# Designing a minibinder against the LeuA allosteric domain

## The starting design and how it sits

The starting design is a 72-residue minibinder: SEEEEKPKKLLRIAIRVFYEKKGIKLSEKEIDEKMKSDEAKEILKQLIEEYKKGNEPVSSDANRKIKAFVNQ

Its target is an Actinomycetota protein containing the allosteric (dimerisation) domain of 2-isopropylmalate synthase, LeuA: MFERPAIISIEESAAEDHTRVAITLSWHDERYRGEAVGLSDPALRPRLVGEATLRAVEQVAHNRIRLRLGAVATTDLGPSQVAMAQVELDGDNGPFVGSALLKDRDASAATVRAVLDAINRRLEQVL

Computed backbone of the complex, before any changes:
Amino acid sequence: MFERPAIISIEESAAEDHTRVAITLSWHDERYRGEAVGLSDPALRPRLVGEATLRAVEQVAHNRIRLRLGAVATTDLGPSQVAMAQVELDGDNGPFVGSALLKDRDASAATVRAVLDAINRRLEQVL
Amino acid sequence: SEEEEKPKKLLRIAIRVFYEKKGIKLSEKEIDEKMKSDEAKEILKQLIEEYKKGNEPVSSDANRKIKAFVNQ
């Protein structure tokens, strides 16, 4: 079974004119950080989380892959909420889709897990 | 235009924020000088293209390029 990068931290800060998100992942006892900045708009928060996650994954892969975020969303699925992410990888047929259930209504953590879910099989091929 | 204003504002903010993380507070004039570089202009072009596609000024490639630009 392929070992997957683990979430160490999700840091979110909002200033008057911008929002910053930083994601730290762990892989083989090393830590890898990705960041994203956007204009202040609460609707952008899920996309910033997804962007920062991809930047962290690219660090895990030592920039051997180039990833783009297509979309992120949260939706109801029966009694549950599900985060979904669409990710594109340069040089591969895509897009790749991943999902994760929200746990304790934590949309940010679920978004990170959905992004990782979208690319985990392709990441296995690179790591 | 608005299609250029938002991407430009984002790039200015991103430059400021990344330098502040390094302990360097840029003046508006210093940010203006950074914005004149060929690399910054290319990043801005990418941000504008993404905005025209309906994406707010945040793109998969632009954040990586901004970080690399700042760390020069």

All structures and effects described here are computed predictions, and none has been tested experimentally.

The binder's helix 1 lies against target Asp17, His18 and the strand from Glu35 to Leu39. The loop before binder helix 4 meets target Leu44, Leu48 and Glu51, while helix 4 faces a charged patch formed by target Arg55, Glu58, Arg66 and Arg68.

Every substitution is in the binder. Each mutant is made from, and compared with, the best design so far, called the baseline.

## Helix 4 and its surroundings

Q: Lys6 in helix 1 rests on target Leu39, and Asn63 in helix 4 on target Arg55. What does Lys6Asn + Asn63Gly do?

A: The mutant ranks worse and has no reliable bound position. Both side chains become shorter, and glycine may loosen the helix, but their effects cannot be separated.

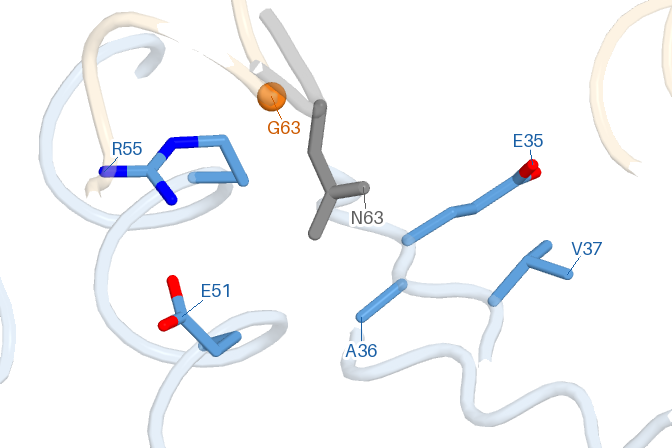
Asn63Gly, laid onto the earlier design's pose, with the old residue in gray, the new in orange, and target residues including Glu35 and Arg55 in blue. Each close-up shows one of several predicted models, with close polar atoms joined by dashes; the text follows the consensus of the predictions, so the two can differ.

Q: Lys65 in helix 4 makes no lasting contact with the target. How does Lys65Pro fare?

A: It is predicted to impair binding, and the binder's placement becomes uncertain. Proline lacks the backbone NH used in helical hydrogen bonds, so it probably distorts the helix that positions neighbouring interface residues.

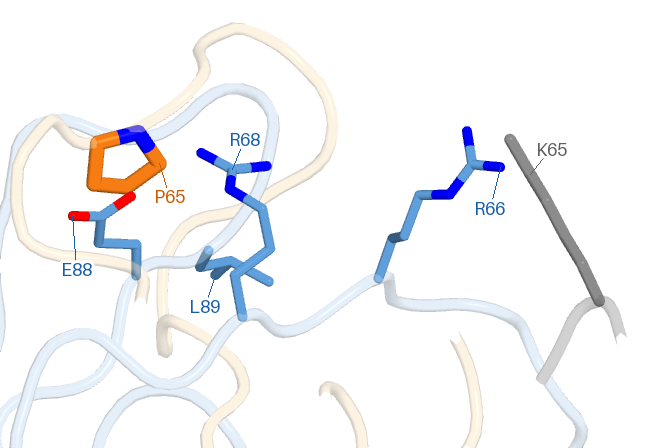
Lys65Pro, laid onto the earlier design's pose, with target Arg66 and Arg68.

Q: Pro57 in the loop has no regular target partner. Ser60 in helix 4 touches target Arg68 and hydrogen-bonds through its backbone to target Arg55. What follows from Pro57Tyr + Ser60His?

A: This mutant ranks far better and becomes the baseline. Tyr57 hydrogen-bonds to target Arg47 and lies against Arg47, Leu48 and Glu51, while His60 hydrogen-bonds to target Glu58. The binder shifts, bringing Leu10 and Glu56 onto target Leu39, with a hydrogen bond between the Glu56 and Leu39 backbones. Binder Lys9 leaves target Leu39, Val17 leaves target His18, and Lys21 moves away from the like charge of target Arg20.

Tyrosine plausibly suits this mixed surface, offering a ring for packing and a hydroxyl for hydrogen bonding, although this mutant isolates neither substitution.

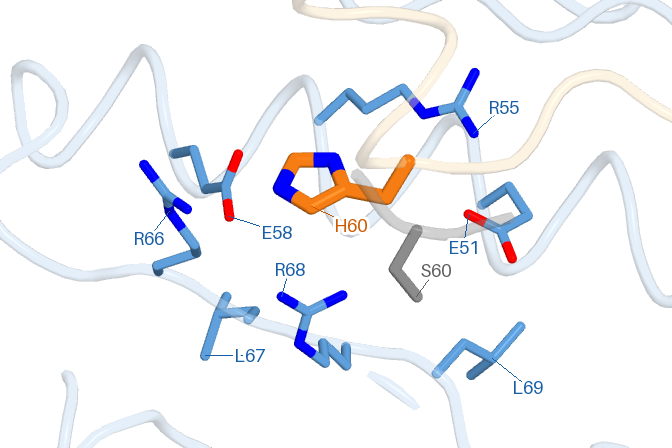
Ser60His with target Arg55, Glu58, Arg66 and Arg68.

Q: Asn63 still lies against target Arg55. What is the effect of Asn63His?

A: The predicted effect is negative. His63 loses that contact and only grazes target Glu35, suggesting that the ring fits beside the arginine less well than the compact amide.

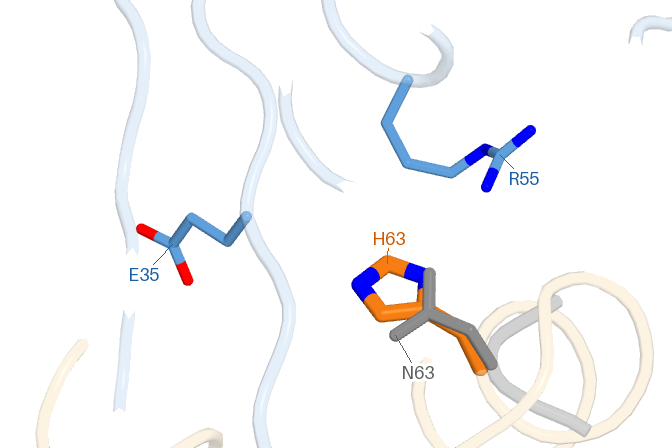
Asn63His with target Glu35 and Arg55.

## Around the target's strands and Arg55

Q: Tyr51 in helix 3 only brushes target Leu39. How does Tyr51Met compare?

A: It is predicted to bind better and is carried forward. Met51 settles against target Leu39 and binder Lys9 returns there, while Glu56 loses contact with target Leu44. A flexible, nonpolar methionine probably adapts to the leucine more easily than a rigid ring.

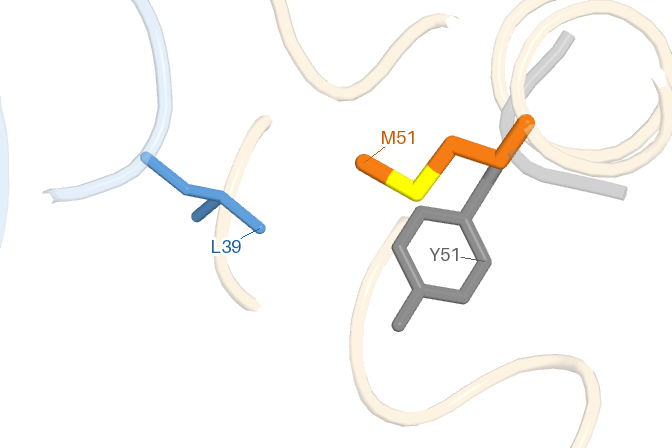
Tyr51Met with target Leu39.

Q: Ile13 in helix 1 sits on target Asp17 and His18. Val58 in the loop now touches target Val37, and its backbone hydrogen-bonds to that residue's backbone and to target Arg55. What does Ile13Met + Val58Arg do?

A: The mutant ranks far worse, with no dependable binding arrangement. A long, positive side chain may be unwelcome near target Val37 and Arg55, but this pair alone cannot show which substitution is responsible.

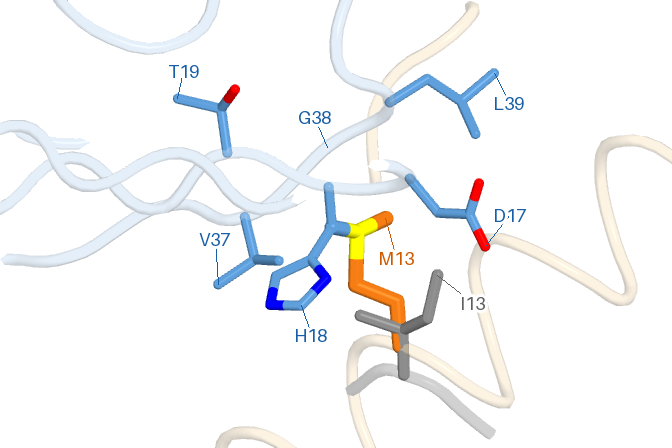
Ile13Met with target Asp17, His18 and Val37.

Q: With Met51 in the baseline, Asn63 continues to touch target Arg55. How does Asn63His fare in this setting?

A: It again ranks worse. His63 makes only glancing contact with target Glu35 and Arg55, so the poorer fit seems local and independent of the change in helix 3.

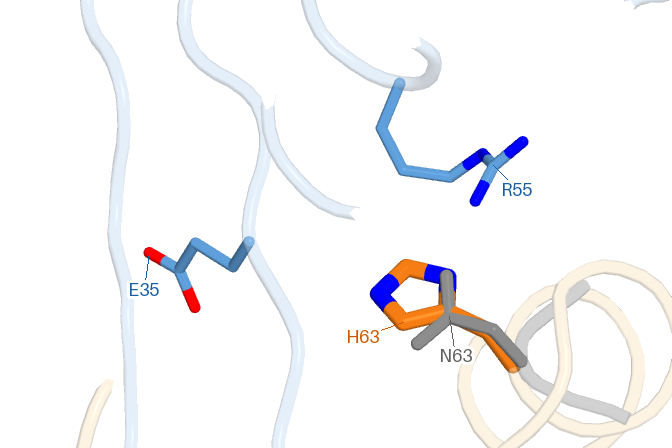
Asn63His, shown with target Glu35 and Arg55.

Q: Ile13 presents a branched, nonpolar side chain to target Asp17 and His18. What happens with Ile13His?

A: The mutant is predicted to bind far worse. His13 touches target His18 and Val37, binder Leu10 and Val17 also reach Val37, and His60 gains a hydrogen bond to target Arg55. However, the salt bridge from Lys21 to target Glu35 disappears, as do the contacts of Lys9 with target Leu39 and Tyr57 with target Glu51. The polar ring may reseat helix 1 at a cost that the new contacts do not repay.

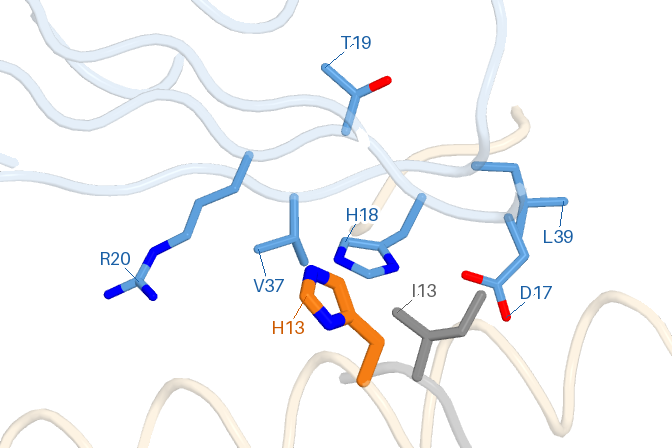
Ile13His with target Asp17, His18 and Val37.

## The arginine patch and the Leu39 strand

Q: Asp61 in helix 4 forms salt bridges with target Arg66 and Arg68. What is the effect of Asp61Asn?

A: It is predicted to impair binding. Asn61 finds no lasting partner. His60 trades its hydrogen bond to target Glu58 for one to target Arg55, while binder Val58 and Asn63 lose their contacts with that arginine. Since asparagine is about the size of aspartate, the lost charge is the likely cause.

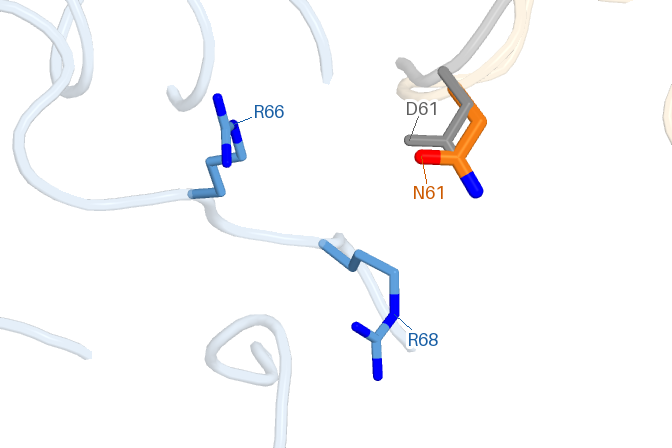
Asp61Asn with target Arg66 and Arg68.

Q: Lys6 touches target Leu39. Val58 rests on target Val37 and makes backbone hydrogen bonds to it and to target Arg55. How does Lys6Arg + Val58Ile compare?

A: It ranks about the same, and the baseline stays. The new residues reproduce the old contacts, probably because each keeps its predecessor's character: long and positive at position 6, branched and nonpolar at 58.

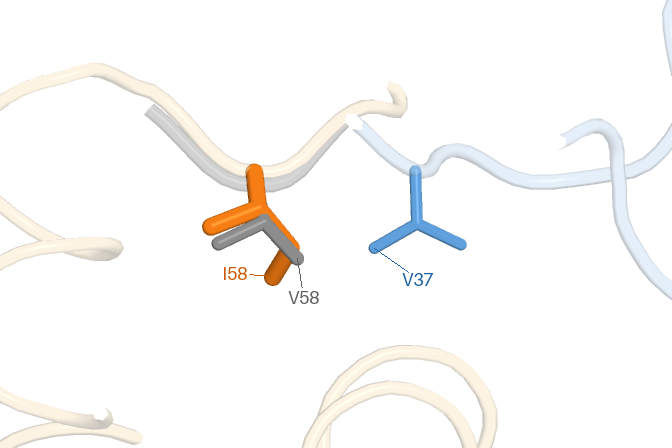
Val58Ile with target Val37.

Q: Lys9 in helix 1 lies against target Asp17 and Leu39. What does Lys9Ile do?

A: The predicted effect is strongly negative, and the binder can no longer be placed with confidence. Lysine can lay its carbon chain on a leucine while holding a positive charge near an aspartate. The shorter, uncharged isoleucine presumably cannot serve both roles.

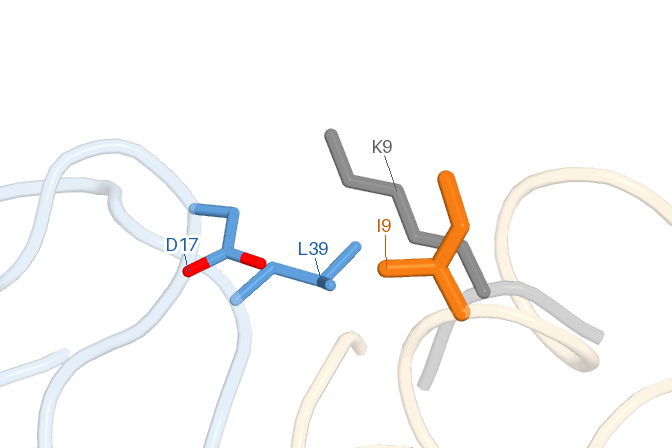
Lys9Ile with target Asp17 and Leu39.

Q: Asn63 leans on target Arg55. How does Asn63Thr fare?

A: It ranks far worse. Thr63 scarcely reaches target Arg55, binder His60 comes against that arginine, and Asp61 loses its salt bridge to target Arg68. Threonine branches close to the backbone and may disturb how helix 4 sits. As with histidine, being polar appears insufficient to replace asparagine.

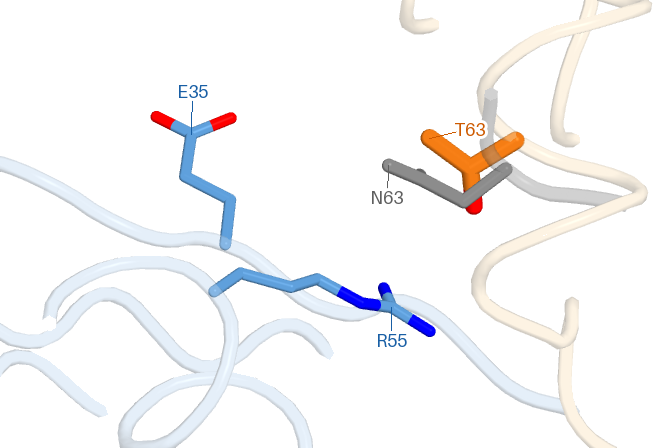
Asn63Thr with target Glu35 and Arg55.

Q: His60 in helix 4 hydrogen-bonds to target Glu58. What follows from His60Ala?

A: The substitution is predicted to improve binding and joins the baseline. Ala60 sits against target Arg68, while the bond to Glu58 is gone, as is the bond from the Val58 backbone to target Arg55. The contacts alone do not explain the gain, but a small, helix-favoring residue may relieve crowding. The result also hints that Tyr57 contributes more than His60 to their earlier joint improvement.

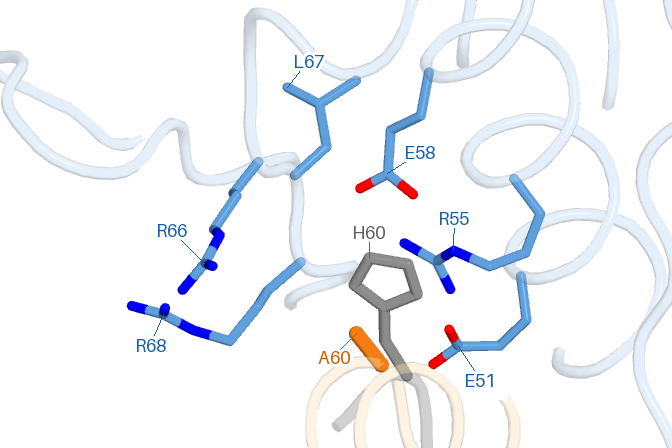
His60Ala with target Arg55, Glu58 and Arg68.

Q: In this baseline, Asp61 only skims target Arg68, and Lys67, also in helix 4, hardly reaches target Gln59 and target Asn63. What does Asp61His + Lys67Leu do?

A: The predicted effect is neutral, and neither substitution is kept. Neither new residue holds a contact with the target. Asp61 seems to matter less now that its salt bridges are absent, although the two substitutions could offset each other.

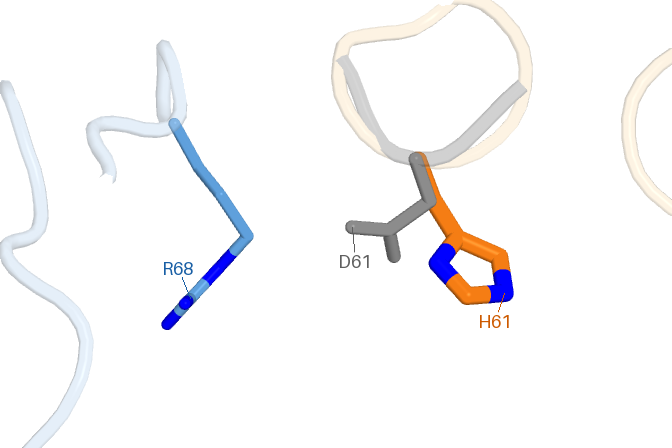
Asp61His with target Arg68.

Q: Ala60 rests against target Arg68. How does Ala60Arg compare?

A: The mutant is predicted to bind far worse. Arg60 forms a salt bridge with target Glu58 and a hydrogen bond to the backbone of target Leu67, but it also presses against the positive charges of target Arg55 and Arg66. Binder Arg64 loses its packing against Arg66. Repulsion and crowding probably outweigh the new bonds.

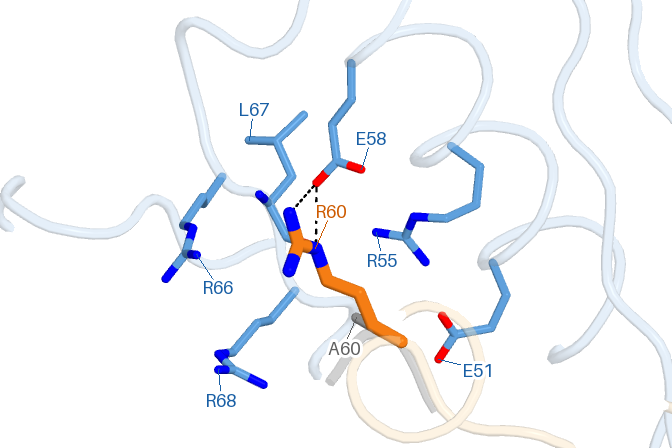
Ala60Arg with target Arg55, Glu58, Arg66 and Leu67.

## Along helix 1

Q: Lys6 contacts target Leu39, and binder Asn63 contacts target Arg55. What is the effect of Lys6Trp + Asn63Lys?

A: The mutant ranks far worse and yields no trustworthy bound structure. Tryptophan may be too bulky, and lysine would bring a positive charge toward target Arg55. Either or both could be responsible.

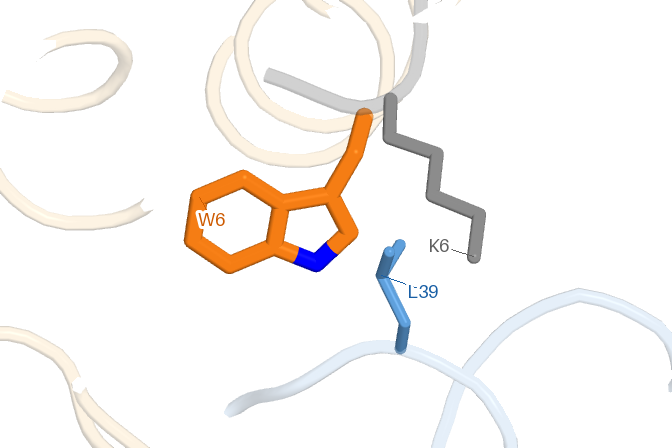
Lys6Trp, laid onto the earlier design's pose, with target Leu39.

Q: Ile13 lies on target Asp17 and His18, and Val17, a turn further along, on target Arg20. What happens with Ile13Met + Val17Leu?

A: Predicted binding is essentially unchanged, so the baseline stands. Met13 keeps the same partners, while Leu17 touches target Val37 instead of Arg20. This face seems to accept modest nonpolar exchanges. That points to Val58Arg as the likelier problem in Ile13Met + Val58Arg, though Met13 is never tested alone.

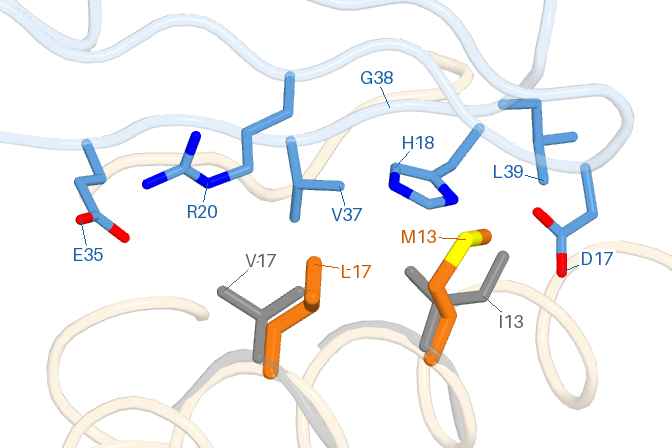
Ile13Met + Val17Leu with target Asp17, His18, Arg20 and Val37.

Q: Leu10 lies across target Gly38 and Leu39. How does Leu10Val fare?

A: It is predicted to impair binding greatly. Val10 keeps target Leu39 but loses Gly38, binder Met51 comes off Leu39, and Ile13 picks up target Val37. Glycine has no side chain, so its partner must reach the backbone, and valine is probably too short.

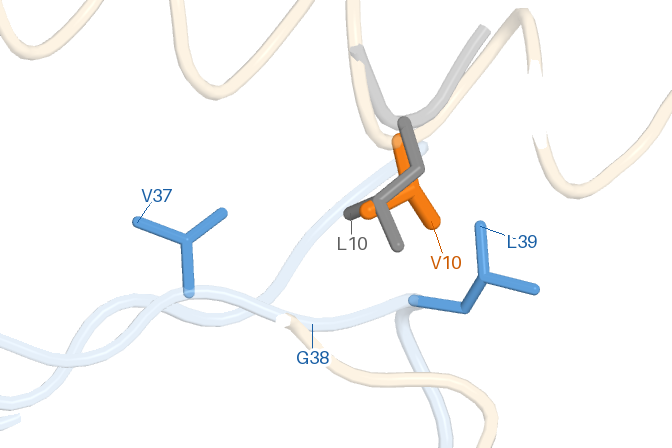
Leu10Val with target Val37, Gly38 and Leu39.

## The whole interface

The best design carries Tyr51Met + Pro57Tyr + Ser60Ala, with position 60 reached by way of histidine. It ranks far better than the start, and its interface is predicted with confidence.

Its sequence is: SEEEEKPKKLLRIAIRVFYEKKGIKLSEKEIDEKMKSDEAKEILKQLIEEMKKGNEYVSADANRKIKAFVNQ

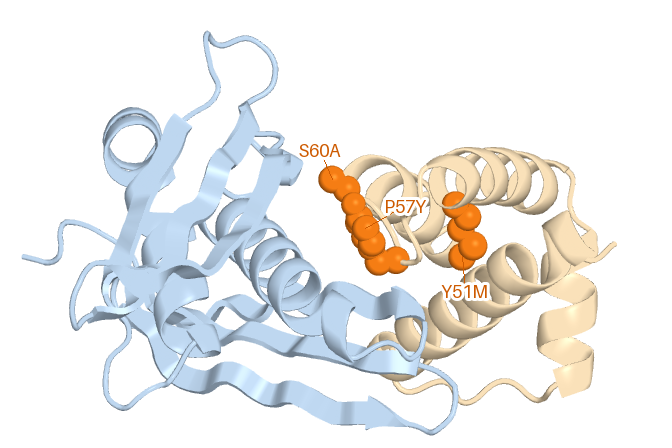
The final complex, with the target in pale blue, the binder in pale orange, and the side chains of Met51, Tyr57 and Ala60 as orange spheres.

The predictions favor a binder that surrounds target Leu39 with Lys6, Lys9, Leu10, Met51 and Glu56. They prefer leucine's reach at binder position 10, a flexible nonpolar residue at 51, and lysine over isoleucine at 9, beside target Asp17. A long, positive side chain suits position 6, and nonpolar residues suit 13 and 17. Nearby, binder Glu20 forms a salt bridge with target Arg20.

In the loop, the favored arrangement pairs the backbones of binder Glu56 and Val58 with target Leu39 and Val37, and sets Tyr57 against target Arg47, Leu48 and Glu51. Valine or isoleucine serves at 58. In helix 4, the predictions prefer a small alanine at 60 and asparagine at 63, against target Arg55, while Arg64 bridges to target Glu58. A negative charge at 61 appears useful when it reaches target Arg66 and Arg68.

The predictions disfavor shortening binder Leu10, histidine at 13, histidine or threonine at 63, proline at 65, and arginine at 60 and probably at 58. Around the target's arginines, they favor a compact fit over extra bonds that come with bulk and positive charge.